# A nanobody against an IPTL-CTERM sorting domain protein

The target is the IPTL-CTERM protein sorting domain-containing protein from *Comamonas serinivorans*.

Target sequence: MVALWAGQAMADVVLTAHLAPPTQPWYVNDTHDFAITVTNSGTDPSPAGASVYIAVPLETELVTPLPHGCVARPSALVQYVDCPVPVTAAGASTTLTLPATGLLVYEPPGNGMDLRVITQFSYDNGSGAVQQFPATYIGGPFYIVARPTQPVGTVAPVPTLGGWALGLLGASLAALGLRRKRQAA

Starting nanobody, numbered sequentially along the chain: QVQLQESGGGLVQAGGSLRLSCAASGNFRVILAMGWYRQAPGKEREFVASITYSGRTEYADSVKGRFTISRDNAKNTVYLQMNSLKPEDTAVYYCAVAARLRGSSGTSKIYWGQGTQVTVSS

Computed backbone of the complex, before any changes:
Amino acid sequence: MVALWAGQAMADVVLTAHLAPPTQPWYVNDTHDFAITVTNSGTDPSPAGASVYIAVPLETELVTPLPHGCVARPSALVQYVDCPVPVTAAGASTTLTLPATGLLVYEPPGNGMDLRVITQFSYDNGSGAVQQFPATYIGGPFYIVARPTQPVGTVAPVPTLGGWALGLLGASLAALGLRRKRQAA
Amino acid sequence: QVQLQESGGGLVQAGGSLRLSCAASGNFRVILAMGWYRQAPGKEREFVASITYSGRTEYADSVKGRFTISRDNAKNTVYLQMNSLKPEDTAVYYCAVAARLRGSSGTSKIYWGQGTQVTVSS
Repeated sequence: MVALWAGQAMADVVLTAHLAPPTQPWYVNDTHDFAITVTNSGTDPSPAGASVYIAVPLETELVTPLPHGCVARPSALVQYVDCPVPVTAAGASTTLTLPATGLLVYEPPGNGMDLRVITQFSYDNGSGAVQQFPATYIGGPFYIVARPTQPVGTVAPVPTLGGWALGLLGASLAALGLRRKRQAA
Repeated sequence: QVQLQESGGGLVQAGGSLRLSCAASGNFRVILAMGWYRQAPGKEREFVASITYSGRTEYADSVKGRFTISRDNAKNTVYLQMNSLKPEDTAVYYCAVAARLRGSSGTSKIYWGQGTQVTVSS
């Protein structure tokens, strides 16, 4: 019976997401990219009309207008967008790049909480009906950090500041260039 | 732990105005986002307005142009100025916040107020 072919098609399309780590360091008020790569590990091209629901951490703010045909989802307390997923051939990948501004310092101690992106796909995997797939946390760890400040008023150097103090000064000067680069993007 | 204290509800005639306030206190590092929902009798709770830490706002279509959300980050307080009120705005209004707790390594958490009644008479 033709109906038995629907069961065979249920795994023909398998969409997953991977987040490339945003460029570090990510200083507060700078814009960096969430580069979300969608991979089809199934045996068939993904269908037209596939979509991905993306939620990003509230310590960031997505830059508008949104690229890739993404649309903001109304929400009081979560930063959500719905993005169309282009038809993606079997074994191929496509990348959705969402620029975001770092709003708040996020430097948890050790390997504490990282800033992650949540994705949830909606597509027909070959079953004959569009399905919602479980949300996946992708990427991490990455941090949003304060810009370095120059030491002020220190007469005797503290040994623990030697390498760090020089690095922080260098990062401050480089940050002026990053702001101009971020502005040009 | 975050506590929300709502105020400013009441009875008002159609065309009138009210200002709701909600102050957050507790063991949080930062209030990431703040907003208002409402629930009329027999209906589901619906989104009204939100404001991010940076001040970016969103509004439900039914309230755009009439309601204004704002926040005072120093007081961790969100406000909802409601102008040109209609009987269909009658509802319990709930404050909600997304907060990052001090010492927490988990995701941000959502906290809800107890609600304040707004009644708009025709």

All structures and binding outcomes here are computational predictions, and none has been measured.

## CDR1, CDR3 and the edge of CDR2

Mutant R29W/R100K has a predicted affinity similar to that of the template, the best design so far. In CDR1, W29 trades the arginine's hydrogen bond to the backbone of target V105 for contact with target L104, E107, N111 and M113. In CDR3, K100 keeps the salt bridge to target E59 but leaves target Y106 and M113. Binder R56 also loses its hydrogen bond to the target L62 backbone. Gains and losses may cancel, and the template stays.

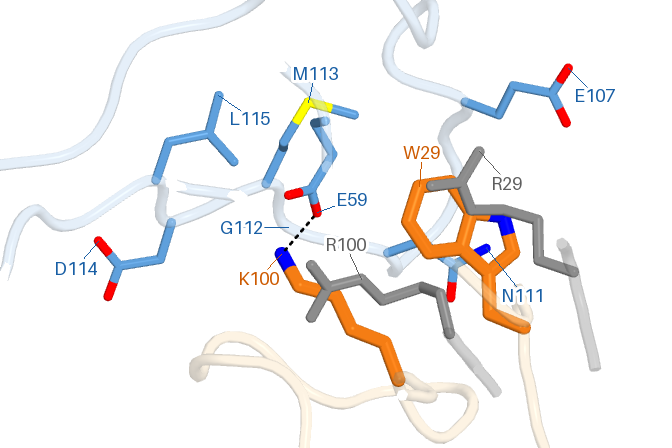
R29W/R100K near target E59, E107, N111 and M113, with old side chains gray, new ones orange and target residues blue. The close-ups each come from a single predicted structure, whose polar contacts are dashed; a bond that most other predictions lack is treated as absent in the text.

E58M, compared with the template, is predicted to preserve affinity. This CDR2 glutamate only grazes target P74, whereas methionine lies against both P74 and R73. Binder V30 loses touch with target L104, possibly offsetting that, and the mutation is not kept.

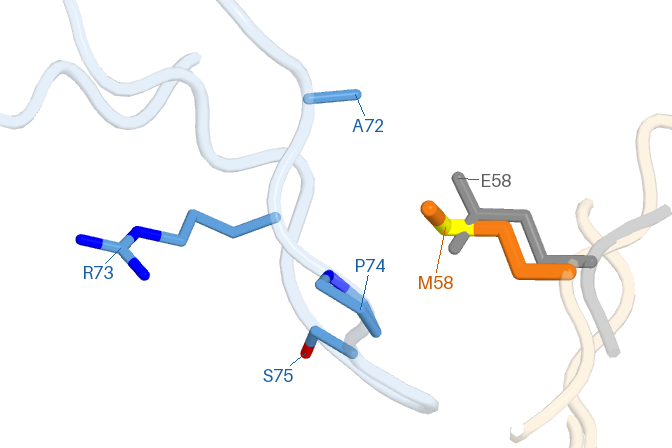
E58M beside target R73 and P74.

The predicted binding call for A33I/T107G is a large loss. The mutant has no reliable docked position, so there are no new contacts to read. In the template, A33 of CDR1 rests against target L77, while T107 of CDR3 makes no consistent contact. A branched isoleucine might crowd the interface, or glycine might loosen CDR3.

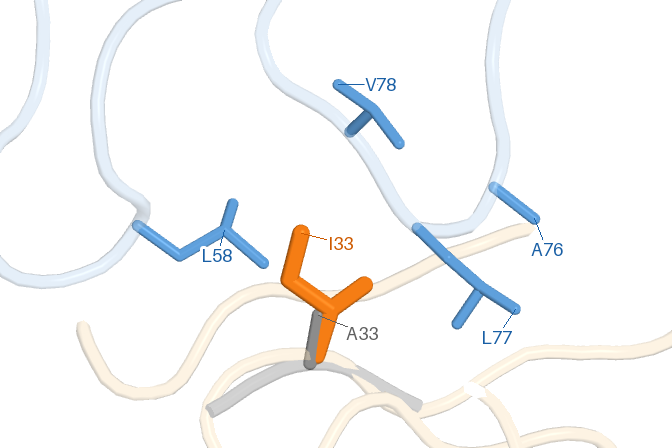
A33I laid onto the template's pose, with target L58, A76, L77 and V78.

Here is the call for R29F/G35F: predicted binding is sharply down, again without a dependable complex. Position 29 has already accommodated an aromatic ring, so suspicion falls on binder G35, which just reaches target L77 and may have no room for phenylalanine. That remains an inference from a double mutant.

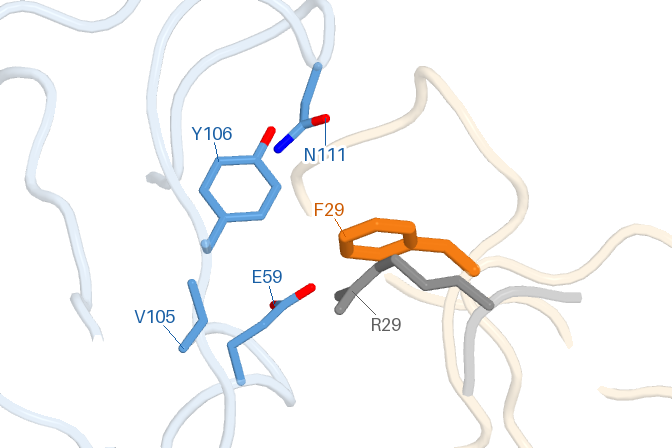
R29F with target E59, V105, Y106 and N111.

Mutant L32V/A33M has far lower predicted affinity than the template and cannot be placed convincingly. Binder L32 normally lies across target L58 and E59, next to the contact between binder A33 and target L77. Shortening one side chain while lengthening its neighbor could upset this fit, but the two effects cannot be separated.

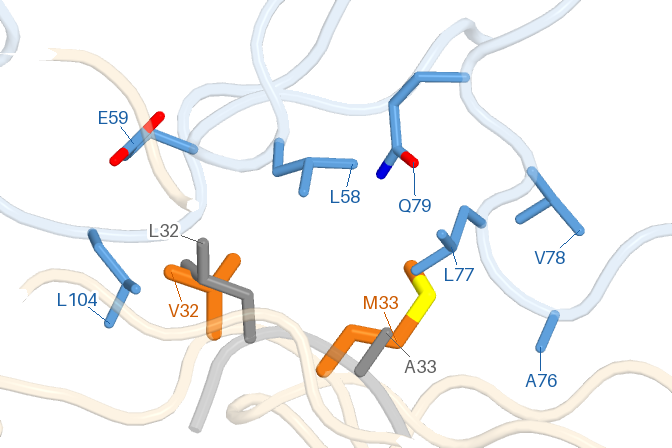
L32V/A33M near target L58, E59, A76 and L77.

R100K alone is predicted to reduce affinity. Lysine again holds the salt bridge to target E59 and gives up target Y106 and M113, and binder V30 leaves target L104. Charge seems to be only part of the job, with arginine's flat guanidinium group probably supplying useful packing. In hindsight, W29 may have compensated for the lysine in the first mutant.

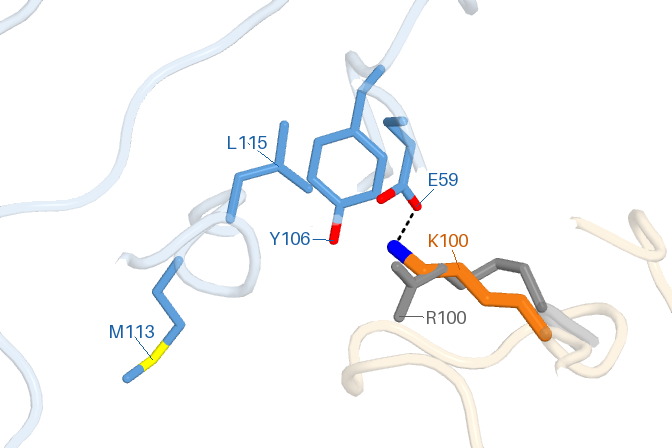
R100K with target E59, Y106 and M113.

The predicted call for L32A/R100I is a heavy loss, with no trustworthy binding mode. Alanine removes most of the side chain that covers target L58 and E59, and isoleucine cannot form a salt bridge to E59. Both act on the same part of the target, and either could be responsible.

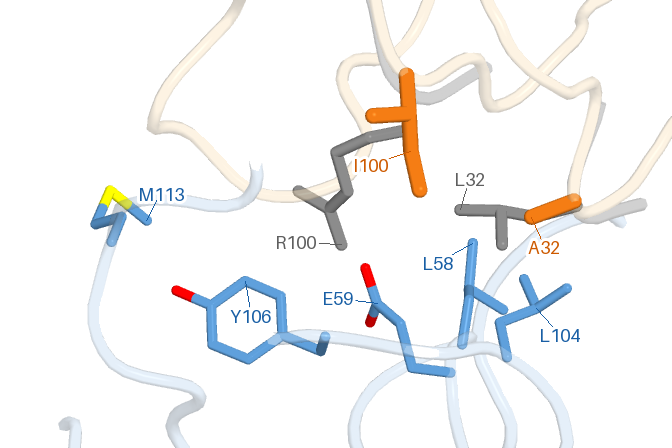
L32A/R100I around target L58, E59 and Y106.

## Around target L104 and the S75–L77 loop

For V30I/I110D, predicted binding is up, and this mutant becomes the template. Binder I30 meets target L104 much as valine did, and D110 in CDR3 still touches target L77. Framework W112 now reaches L77 too, while binder S54 loses target L103. Aspartate is an unlikely partner for leucine, so the benefit may be indirect, perhaps through the tryptophan. Neither mutation can be credited alone.

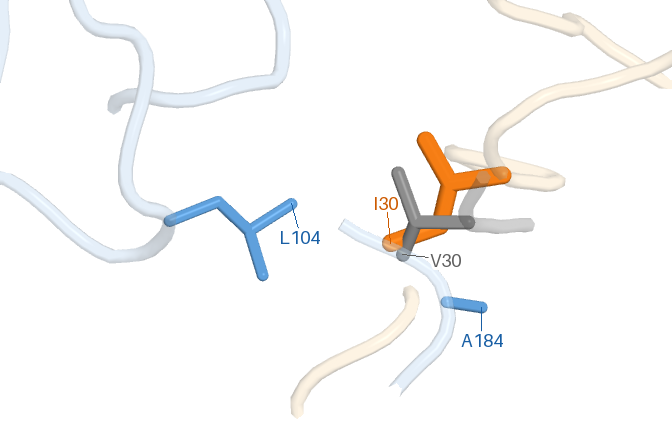
V30I with target L104 and A184.

Mutant S50P has much lower predicted affinity than the new template. Serine in CDR2 hydrogen-bonds to the backbone of target S75 and sits against A76. Proline touches both but cannot donate a hydrogen bond, and it restricts the binder's own backbone. The nanobody shifts on the target and its A33 loses target L58, suggesting that the serine helps set the docking geometry.

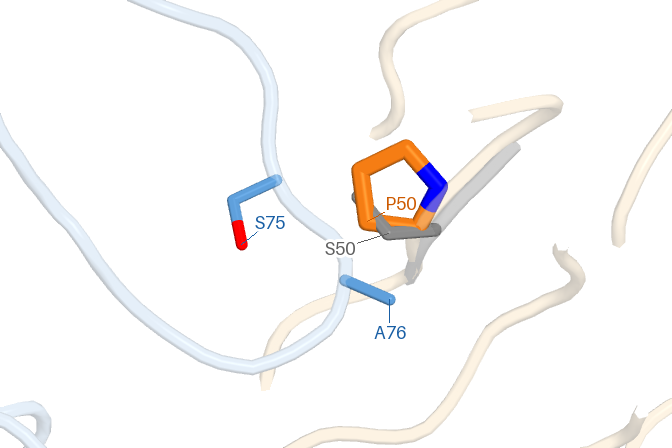
S50P with target S75 and A76, the earlier binder laid onto the mutant's pose.

R29S/I30V is predicted to leave affinity about the same and is not adopted. Binder R29 now only brushes target V105 and N111, and serine makes no lasting contact. Binder V30 keeps target L104, while binder T52 gains a hydrogen bond to target E61 and S54 regains target L103. Apparently neither the arginine nor isoleucine's extra carbon is essential.

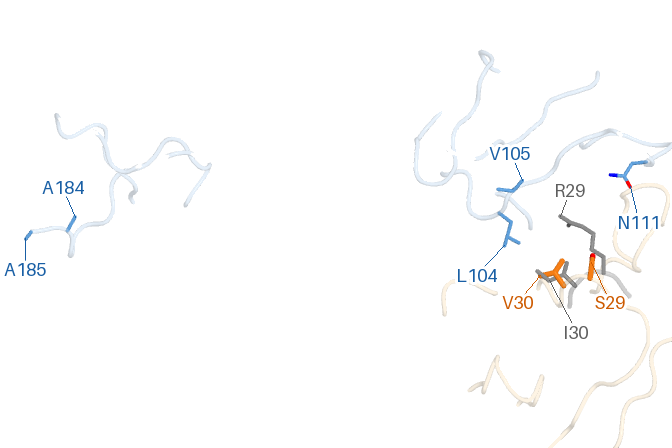
R29S/I30V near target L104, V105 and N111.

The predicted binding call for V97F/S108V is no change, so the template stands. Both CDR3 positions are marginal: residue 97 skims target L77 as either valine or phenylalanine, and V108 loses the serine's faint contact with target L58 and L77. Binder S54 picks up target L103 as I30 lets go of target L104. Added hydrophobicity seems to do little where it hardly reaches the target.

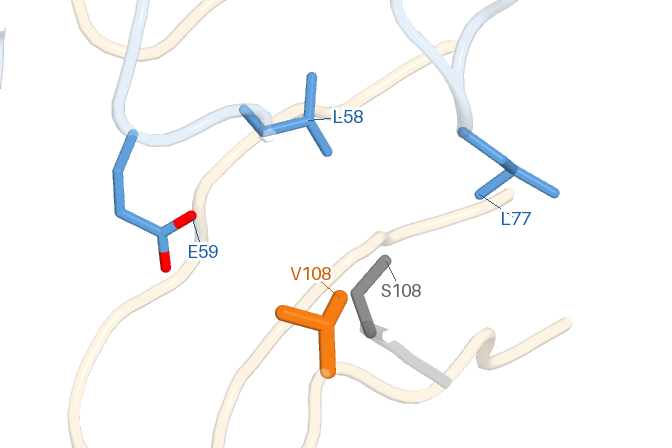
S108V with target L58, E59 and L77.

Here is the call for A96M: predicted binding is far down, and no credible complex forms. Binder A96, at the base of CDR3, sits directly against target L77. The likely reading of this single mutation is that alanine's methyl group fills the available space and methionine overfills it.

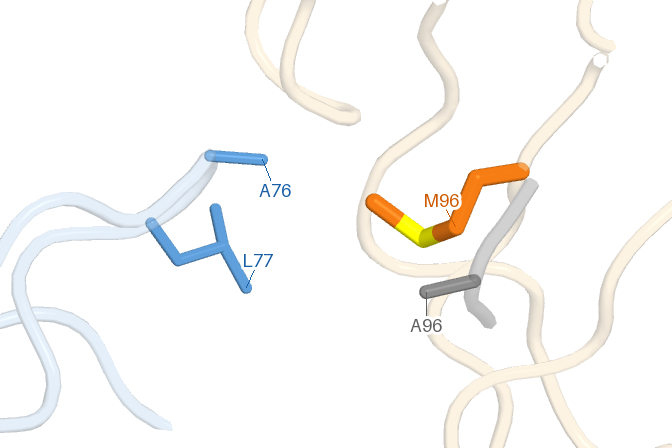
A96M with target A76 and L77.

Mutant L32R/A98M also has far lower predicted affinity, with its placement unresolved. Arginine might pair with target E59, but it also brings a charge next to hydrophobic target L58. Binder A98 is another small CDR3 residue against target L77, so methionine could crowd it. Either might explain the loss.

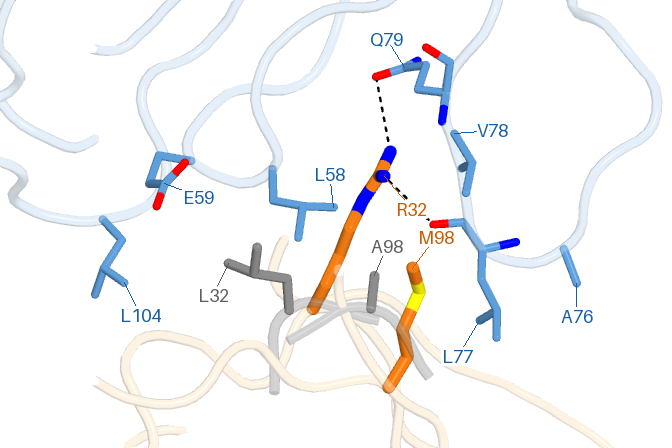
L32R/A98M near target L58, E59 and L77.

## The interface rim and target L58

E58M, made on the V30I/I110D template, is predicted to enhance affinity and is carried forward. The glutamate has no stable contact here, whereas methionine stretches along target A72, R73 and P74, and binder S54 recovers target L103. A flexible nonpolar chain plausibly suits the alanine and proline. The same mutation was neutral earlier, when it did not reach A72 and the binder lost target L104, so its value appears to depend on the background.

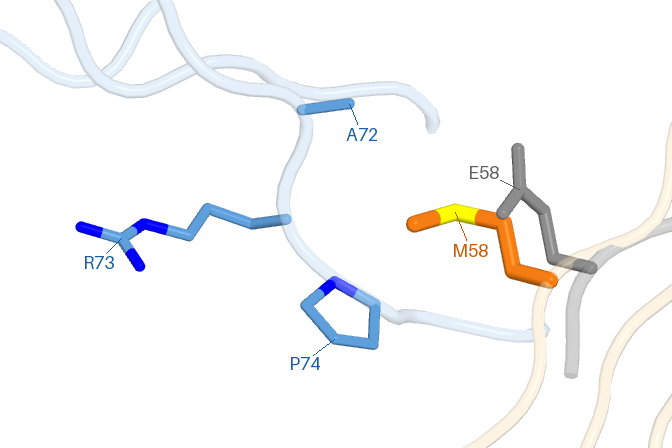
E58M with target A72, R73 and P74.

The predicted call for S105G is no change, and serine stays. This CDR3 serine has no persistent contact in the template. Glycine comes lightly against target Y106 and M113, and binder G106 gains a backbone hydrogen bond with target M113. Greater loop flexibility may cost what that bond gains.

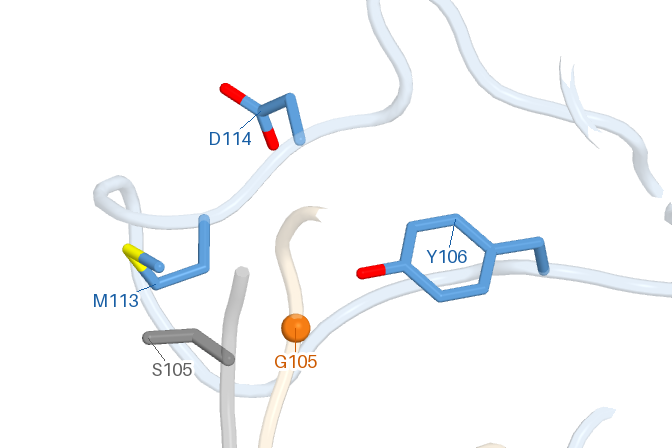
S105G with target Y106, M113 and D114.

For I30V/A33M, predicted binding is up, and both mutations are kept. Binder V30 restores the contact with target L104 that I30 had lost. Where binder A33 touched only target L58, methionine spans L58, A76 and L77. Binder T52 also settles against target E61, though binder M58 leaves target R73. An unbranched chain may be well suited to bridging these nonpolar residues, but the gain belongs to the pair. A33M is evidently tolerated here, so the earlier L32V/A33M loss may reflect L32V or the different background.

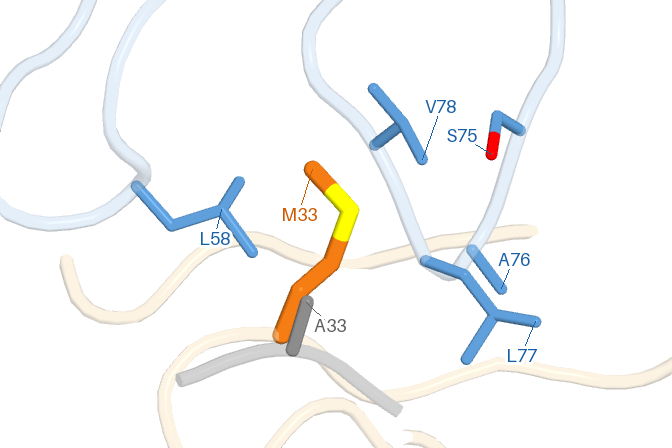
A33M with target L58, A76 and L77.

## What this target wants

The best design carries A33M, E58M and I110D, with valine back at position 30. Its modelled interface is well defined, and its predicted binding is far better than the starting nanobody's.

Final sequence: QVQLQESGGGLVQAGGSLRLSCAASGNFRVILMMGWYRQAPGKEREFVASITYSGRTMYADSVKGRFTISRDNAKNTVYLQMNSLKPEDTAVYYCAVAARLRGSSGTSKDYWGQGTQVTVSS

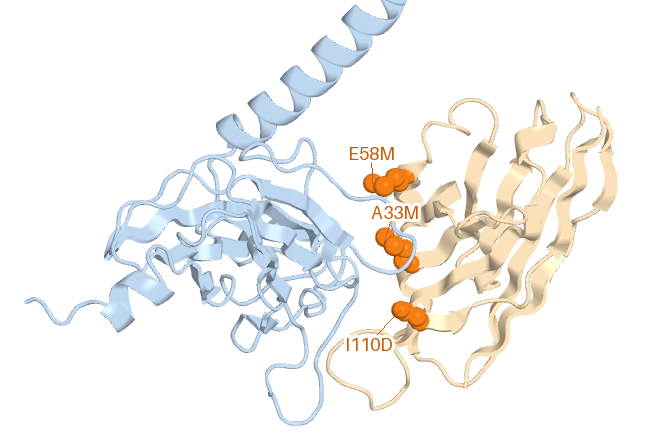
The final complex, with the target pale blue, the binder pale orange and side chains that differ from the start as orange spheres.

The predictions favor a close fit around target L77, provided by binder M33, A96, A98, D110 and W112. Position 96 should stay small, and probably 35 and 98 too, although those were only enlarged in double mutants. Along the same target loop, binder Y37 and S50 hydrogen-bond to the backbone of A76 and S75 respectively, and binder F47 and M58 cover P74. Proline at binder position 50 is one to avoid.

The target's acidic residues favor polar partners. Target E61 takes hydrogen bonds from binder T52 and S54 and a salt bridge from R56. Target E59 pairs with binder R100, where arginine is preferred to lysine, probably because it also lies against target Y106.

Binder V30 and Y53 supply nonpolar cover for target L104, and binder L32 does so for target L58. Leucine is the safest choice at 32, since every mutant replacing it lost heavily in predicted binding, though always with a second mutation present. Binder positions 29, 97, 105 and 108 look more permissive, but the changes tried there brought no predicted gain.